# Tuning a minibinder against an 11S seed storage globulin

The target, an 11S seed storage globulin from fabids (possibly a single domain): MQNALFLPHWHINAHSILHVLRGSARIQVVDHNGNNVFDEELREDQVLTIPQNFAVGAQAGNDGFEYISFKTNDHAIVNTLAGRTSVIRALPEDVIANSYQISNGDARNLKYGRQESLLAPSRSESQRRAEA

The starting binder, 64 residues long: MLKKAYLYLLKDKKTFSKIFSSIKKIFKGNDLAEKYDKAKNAFSDDFDFFEYLINNYLEVEIYV

The predicted pose of the binder on its target:
Amino acid sequence: MQNALFLPHWHINAHSILHVLRGSARIQVVDHNGNNVFDEELREDQVLTIPQNFAVGAQAGNDGFEYISFKTNDHAIVNTLAGRTSVIRALPEDVIANSYQISNGDARNLKYGRQESLLAPSRSESQRRAEA
Amino acid sequence: MLKKAYLYLLKDKKTFSKIFSSIKKIFKGNDLAEKYDKAKNAFSDDFDFFEYLINNYLEVEIYV
């Protein structure tokens, strides 16, 4: 899928070994201390190891992004930053508002503004669809 | 079927070495190192052992 957004997520019990089969994506990986430890384009036939508990997100390139990933646990468990299954969605609105020092209205927008947990259209595609 | 096709094409590529090396490091860095070494002795070919690891210890995600 061209220009797809792979939303931020992490595996609590597995490392991931990612092999790009076709196309490309810009990939960010963040460690447990809030450091960005990878922010590069990954292209066809390249391999990236994403440590357990490190957050990862990706923006697919114009030619799409196709991959295979090996999780080093046969029952990998994923947490997401956004969407229906995220901790942000599940925590009380007041807690989110106070934690980010934002209004309750903005906290509601943060919690419910996105339903997808793992894969969404890019911002440019979302804006184009909303205007149509 | 898609996993079988991938494995068939991978077995002669340099990329197999990279992936297998990463898996080896992960297993040797945890409590499964001895079990890994014993299981390896049952296979004469690294690719056959890699396939065994995939089928018994890993979850595979494919997005196309």

The site is a set of target strands and adjoining loops. Binder helices 1, 2 and 4 face target residues including I17, H19 and F70, while a binder strand pairs with the target's backbone from Y67 to N73.

All structures and changes in binding described here are computed, and none has been checked by measurement. Each candidate is made from, and compared with, the parent sequence, meaning the best design so far. Mutations are always in the binder.

## 1. I54Q+L58I

Binder I54, in helix 4, rests on target F70, and loop residue L58 lies against target F70, K71 and T72. Would you keep I54Q+L58I or drop it?

Prediction: Drop it; modelled binding suffers greatly. The candidate cannot be placed reliably on the target. Poorer hydrophobic cover for target F70 is a possible cause, but neither mutation can be blamed alone.

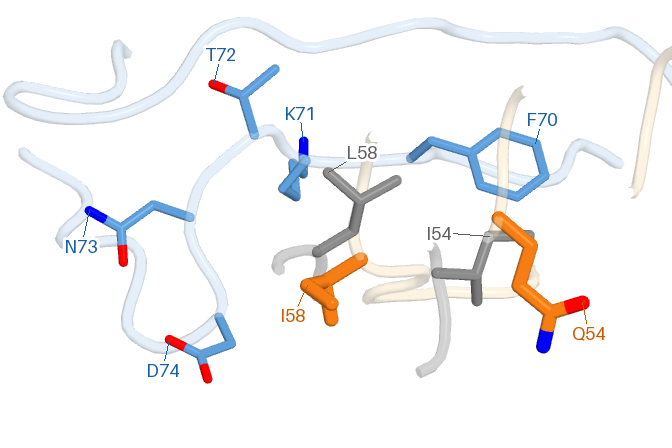
I54Q+L58I near target F70, K71 and T72, with old side chains gray, new ones orange and target residues blue. The close-ups each come from a single predicted structure, whose polar contacts are dashed; a bond that most other predictions lack is treated as absent in the text.

## 2. Y63H

Y63, in the binder strand, contacts target F6, Y67 and L119 and pairs with Y67's backbone. After Y63H, does the binder attach better?

Prediction: No, it is expected to attach about as before. Histidine keeps all these contacts except target L119, though binder K13 loses its salt bridge to target D45. A smaller aromatic ring apparently suffices. The parent sequence keeps tyrosine.

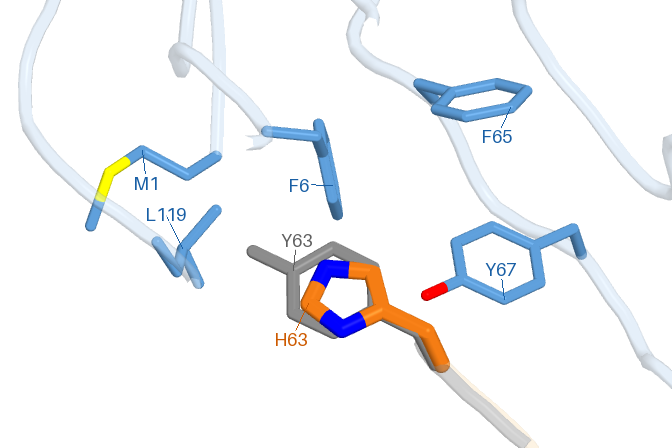
Y63H beside target F6, Y67 and L119.

## 3. L10A

Binder L10, in helix 1, only grazes target H19. Is L10A better, worse or the same for binding?

Prediction: Worse. Alanine makes no lasting target contact. Binder K13 and S22 lose their bonds to target D45 and T49, although binder K18 gains bonds to D45. Leucine may help position the neighboring residues.

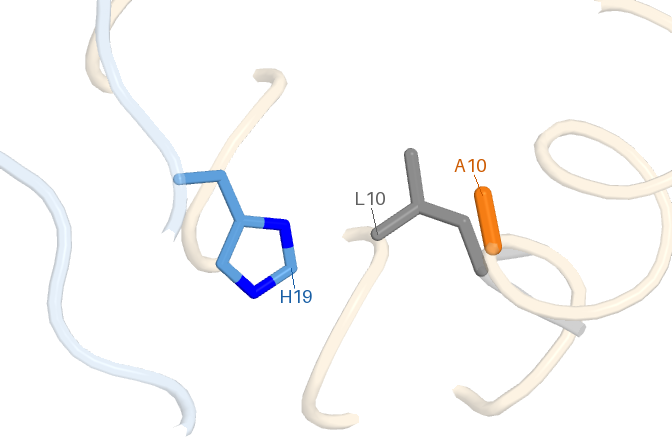
L10A beside target H19.

## 4. Y6F

Binder Y6, in helix 1, hydrogen-bonds to target H19 and nestles among H19, L21, I68 and F70. Would Y6F outcompete the parent sequence?

Prediction: No, plausibly it would lose. Phenylalanine retains only the contact with target L21. Since it differs from tyrosine by just a hydroxyl, the hydrogen bond probably holds the ring in place.

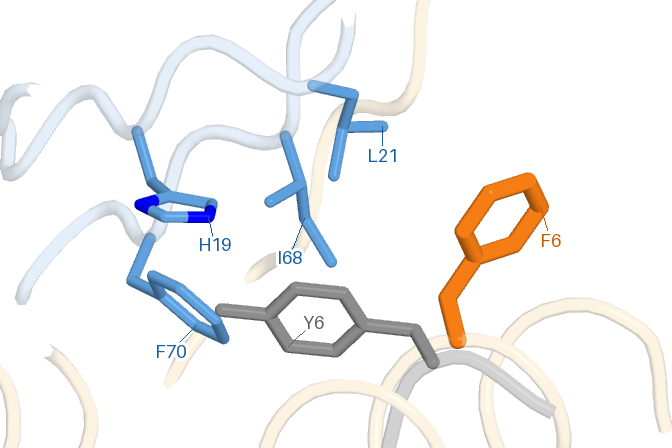
Y6F among target H19, L21, I68 and F70.

## 5. I62L

I62, in the binder strand, leans on target I68. Before I62L goes on the order sheet, does it hurt binding?

Prediction: Yes, computed binding suffers badly. Leucine still meets target I68, but binder K13, I19 and S22 lose contacts elsewhere. The local contacts don't explain so large a drop; isoleucine's beta branching may suit the strand better.

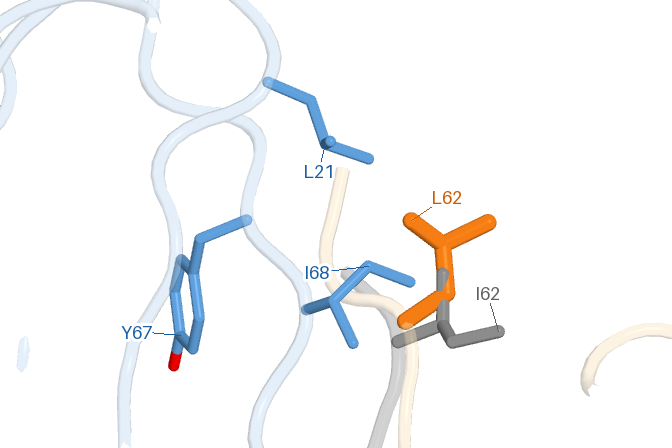
I62L beside target L21, Y67 and I68.

## 6. I26V+F50K

Binder I26, in helix 2, touches target H15, I17 and T72, and F50, in helix 4, meets target F70. Would you keep I26V+F50K?

Prediction: Drop it; expected binding is far weaker, and no dependable bound arrangement emerges. A charge beside target F70 may be costly, but the smaller valine could also contribute.

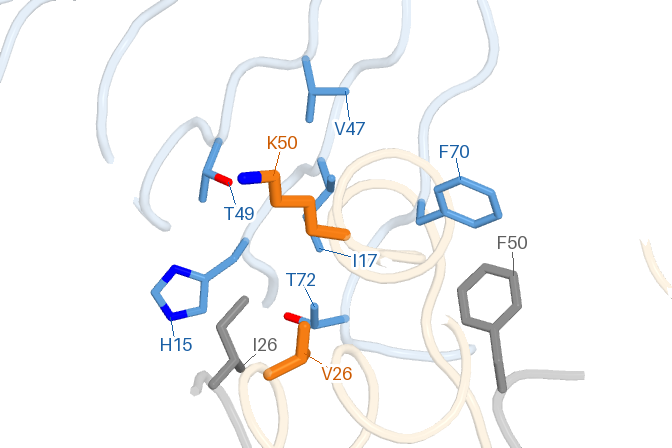
I26V+F50K laid onto the parent sequence's pose, near target H15, I17, F70 and T72.

## 7. I26T+E61R

Binder I26 contacts target H15, I17 and T72. E61, in the binder strand, has a salt bridge to target K71, a hydrogen bond and packing with Y67, and a backbone bond to S69. Does I26T+E61R attach better?

Prediction: No, it attaches far less well in the model. Threonine loses target I17, and arginine keeps only the backbone bond. Repulsion from target K71 and reduced hydrophobic contact are both plausible, and cannot be separated here.

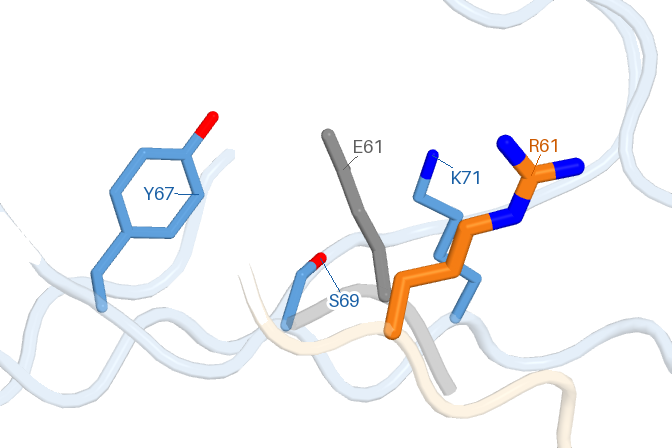
E61R beside target Y67, S69 and K71.

## 8. T15D+Y63D

Binder T15, in helix 2, touches target H19 and hydrogen-bonds to D45, while binder Y63 lies against target F6, Y67 and L119. Is T15D+Y63D better, worse or the same?

Prediction: Far worse, with no trustworthy placement on the target. One aspartate may repel target D45, while the other removes a ring from a hydrophobic patch. Either could be responsible.

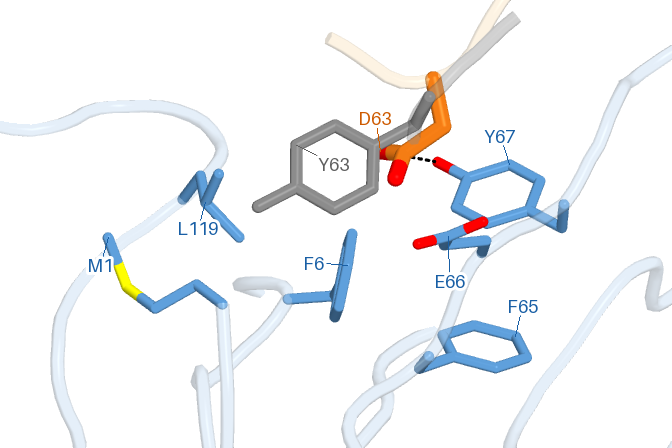
Y63D near target F6, Y67 and L119.

## 9. I26F

Binder I26 sits against target H15, I17 and T72. Would I26F outcompete the parent sequence?

Prediction: Plausibly not; they look evenly matched. Phenylalanine touches only target T72, so the lost contacts appear dispensable or offset by the larger ring. Isoleucine stays.

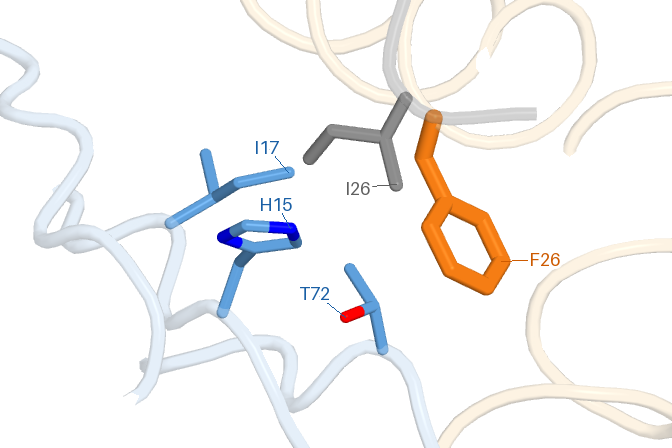
I26F beside target H15, I17 and T72.

## 10. L10F

Binder L10 makes only glancing contact with target H19. Before you order L10F, does it hurt binding?

Prediction: Yes, modelled binding suffers. The ring finds no stable target contact, and binder K13 and S22 lose their bonds to target D45 and T49. As alanine does likewise, leucine's size may suit the binder's own packing.

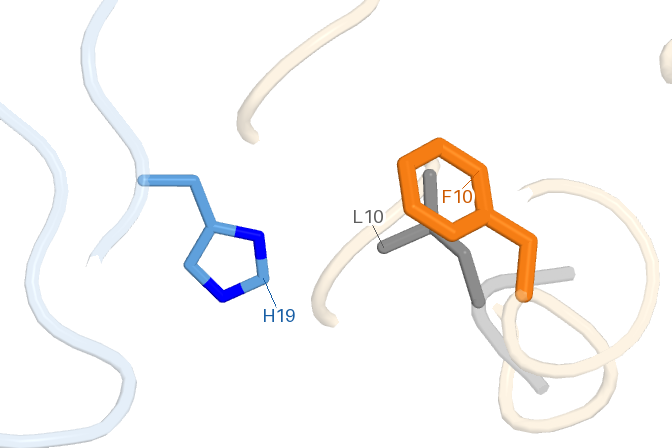
L10F beside target H19.

## 11. N30D+L58M

Both positions lie in binder loops: N30 has no persistent target contact, and L58 touches target F70, K71 and T72. Would you keep N30D+L58M or drop it?

Prediction: Keep it; computed binding improves, making this the parent sequence. Methionine retains leucine's contacts, and aspartate brushes target H15. Binder F27 now reaches target T72, and binder E61 takes over from E59 in packing against target K71. Flexible methionine may let the interface settle, but the credit could belong to either mutation.

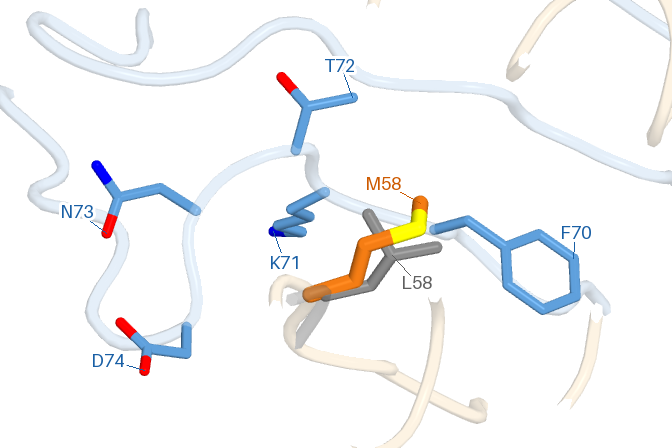
L58M beside target F70, K71 and T72.

## 12. V64N

V64, the binder's C-terminal residue, rests against target E66. Does the binder attach better after V64N?

Prediction: No, it is expected to attach less well. Asparagine still meets target E66. Binder Y63 gains contacts with target S69 and K71, but binder E61 loses target Y67 and binder F27 loses target T72. Valine may keep the adjoining strand seated.

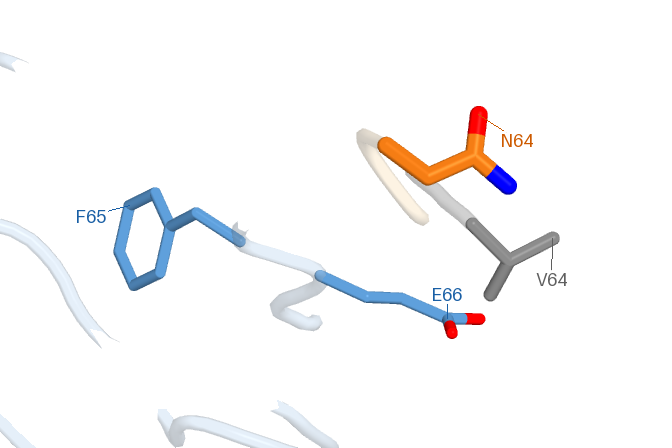
V64N beside target F65 and E66.

## 13. I23V+E59Q

Binder I23, in helix 2, touches target I17. E59, in the binder strand, hydrogen-bonds to the backbone of target K71, N73 and A76 and contacts D74. Is I23V+E59Q better, worse or the same?

Prediction: About the same, so neither mutation is carried forward. These contacts all survive, and binder Q59 replaces E61 in packing against target K71. The charge at binder position 59 seems unnecessary, unless the two effects cancel.

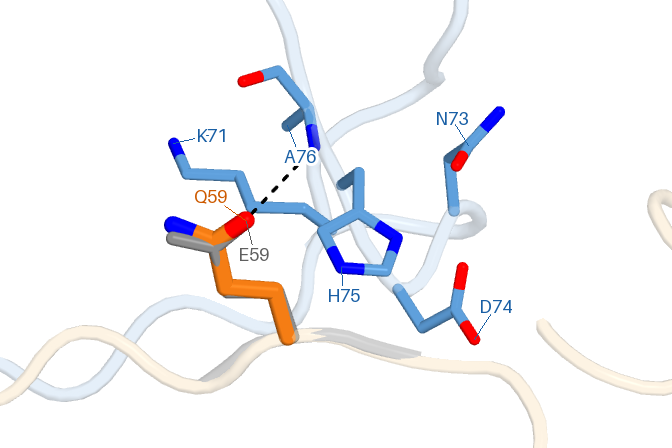
E59Q among target K71, N73, D74 and A76.

## 14. Y6W+N56K

Binder Y6 bonds to target H19 amid L21, I68 and F70, while binder N56, in helix 4, skims target D74. Would Y6W+N56K outcompete the parent sequence?

Prediction: No, plausibly it would lose. Tryptophan contacts only target F70, lysine stays marginal, and binder T15 loses its bond to target D45. As with Y6F, losing tyrosine's fit is a likely cause, though N56K is not tested separately.

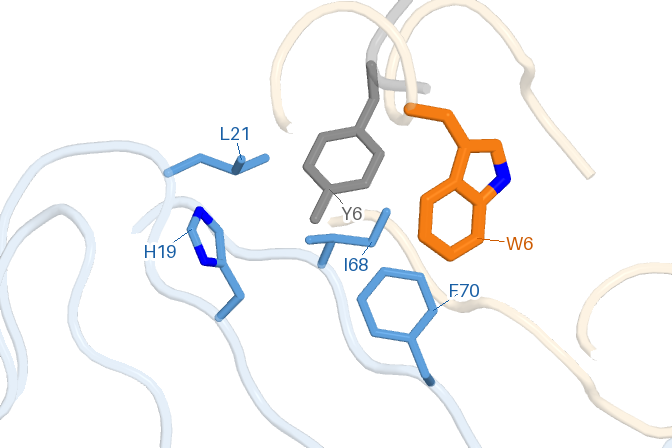
Y6W among target H19, L21, I68 and F70.

## 15. I19Y+D30H

Binder I19, in helix 2, fits against target H19, V47 and F70, and binder D30 just reaches target H15. Before I19Y+D30H is ordered, does it hurt binding?

Prediction: Yes, modelled binding falls sharply. Tyrosine adds contact with target I17 and a hydrogen bond to H19, and histidine settles against target H15. However, binder Y6 and T15 lose packing with target H19, and T15 loses its bond to target D45. The bulky tyrosine may crowd its neighbors, although D30H could share the blame.

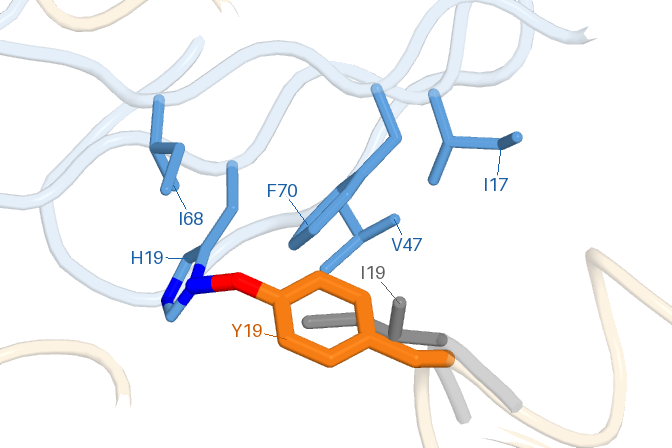
I19Y among target I17, H19, V47 and F70.

## 16. N56Q

Binder N56 lies at the rim, scarcely reaching target D74. Would you keep N56Q or drop it?

Prediction: Either way; expected binding hardly shifts. Glutamine is just as peripheral, which probably explains why a longer amide matters little. The parent sequence stands.

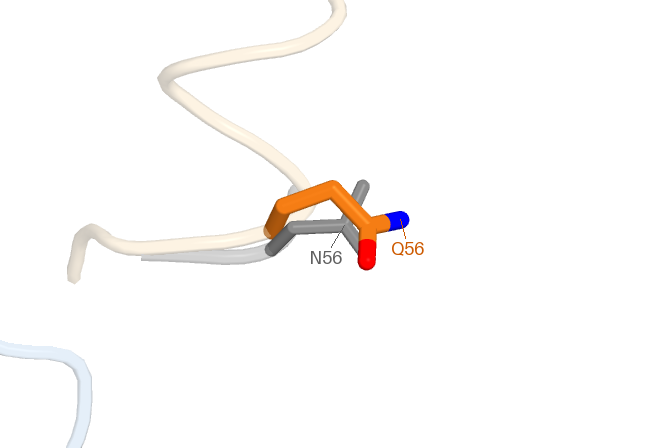
N56Q, with no target residue close enough to be drawn.

## 17. K18Y+I23G

In binder helix 2, K18 lies against target V47 and I23 against target I17. Does K18Y+I23G attach better?

Prediction: No, computed attachment is far poorer, and the bound position is uncertain. Glycine removes a hydrophobic side chain and tends to destabilize helices, but the added tyrosine may also interfere.

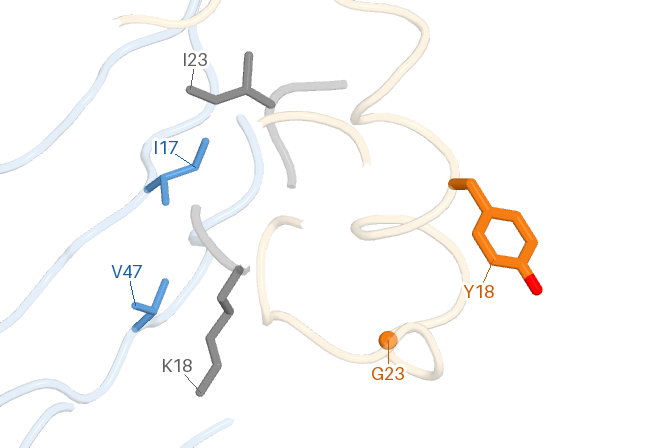
K18Y+I23G laid onto the parent sequence's pose, near target I17 and V47.

## 18. T15V

Binder T15 contacts target H19 and hydrogen-bonds to target D45. Is T15V better, worse or the same?

Prediction: Better, and it becomes the parent sequence. Valine keeps the contact with target H19 and gives up the hydrogen bond. No new contact explains the gain; perhaps a methyl group is cheaper to bury here than a hydroxyl.

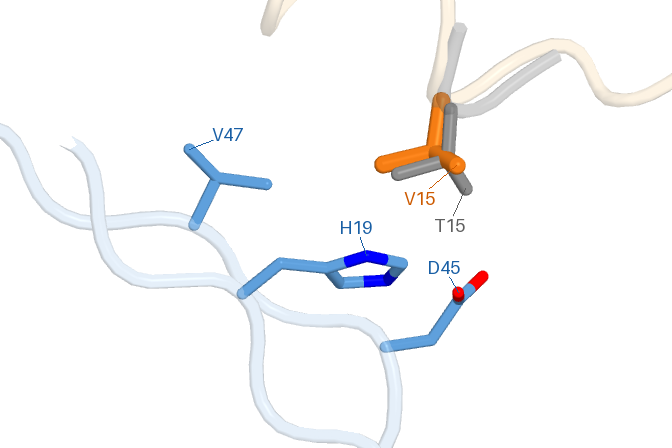
T15V beside target H19, D45 and V47.

## 19. M58N

Binder M58 spans target F70, K71 and T72. Would M58N outcompete the parent sequence?

Prediction: No, plausibly it would lose by a wide margin. Asparagine touches only target K71, and binder Y57 loses its backbone bond to target D74. A short polar side chain probably cannot cover target F70 as leucine or methionine does.

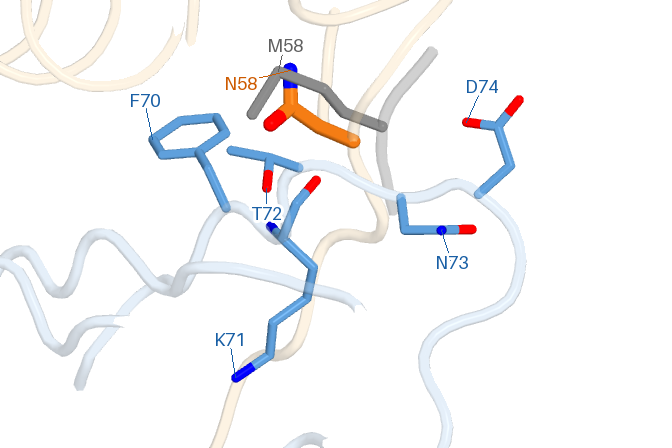
M58N beside target F70, K71 and T72.

## What this target wants

The best design is candidate 18, which carries T15V+N30D+L58M and is predicted to bind better than the start: MLKKAYLYLLKDKKVFSKIFSSIKKIFKGDDLAEKYDKAKNAFSDDFDFFEYLINNYMEVEIYV

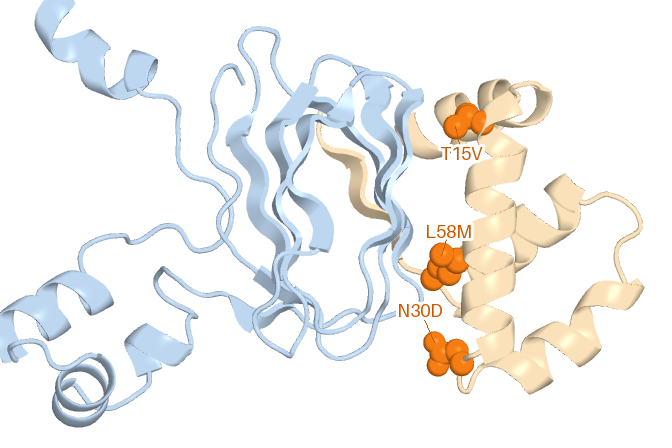
The final complex, with the target pale blue, the binder pale orange and the side chains changed by T15V+N30D+L58M as orange spheres.

The predictions favor hydrophobic cover for target F70, supplied by binder I19, F50, I54, M58 and V60. Near target H19, they favor tyrosine at binder position 6, with both ring and hydroxyl, and valine at 15.

They also favor a binder strand paired with the target's backbone, with isoleucine at 62, a ring such as tyrosine or histidine at 63, and valine just beyond at 64. Glutamate at binder position 61 probably suits target K71, though that evidence comes from a double mutation. Binder positions 23, 26, 56 and 59 tolerate some substitutions.

The predictions argue against polar or charged replacements around target F70 and against resizing binder L10, despite its slight target contact. Less certainly, they disfavor aspartate at binder positions 15 and 63, extra bulk at 19 and glycine in helix 2.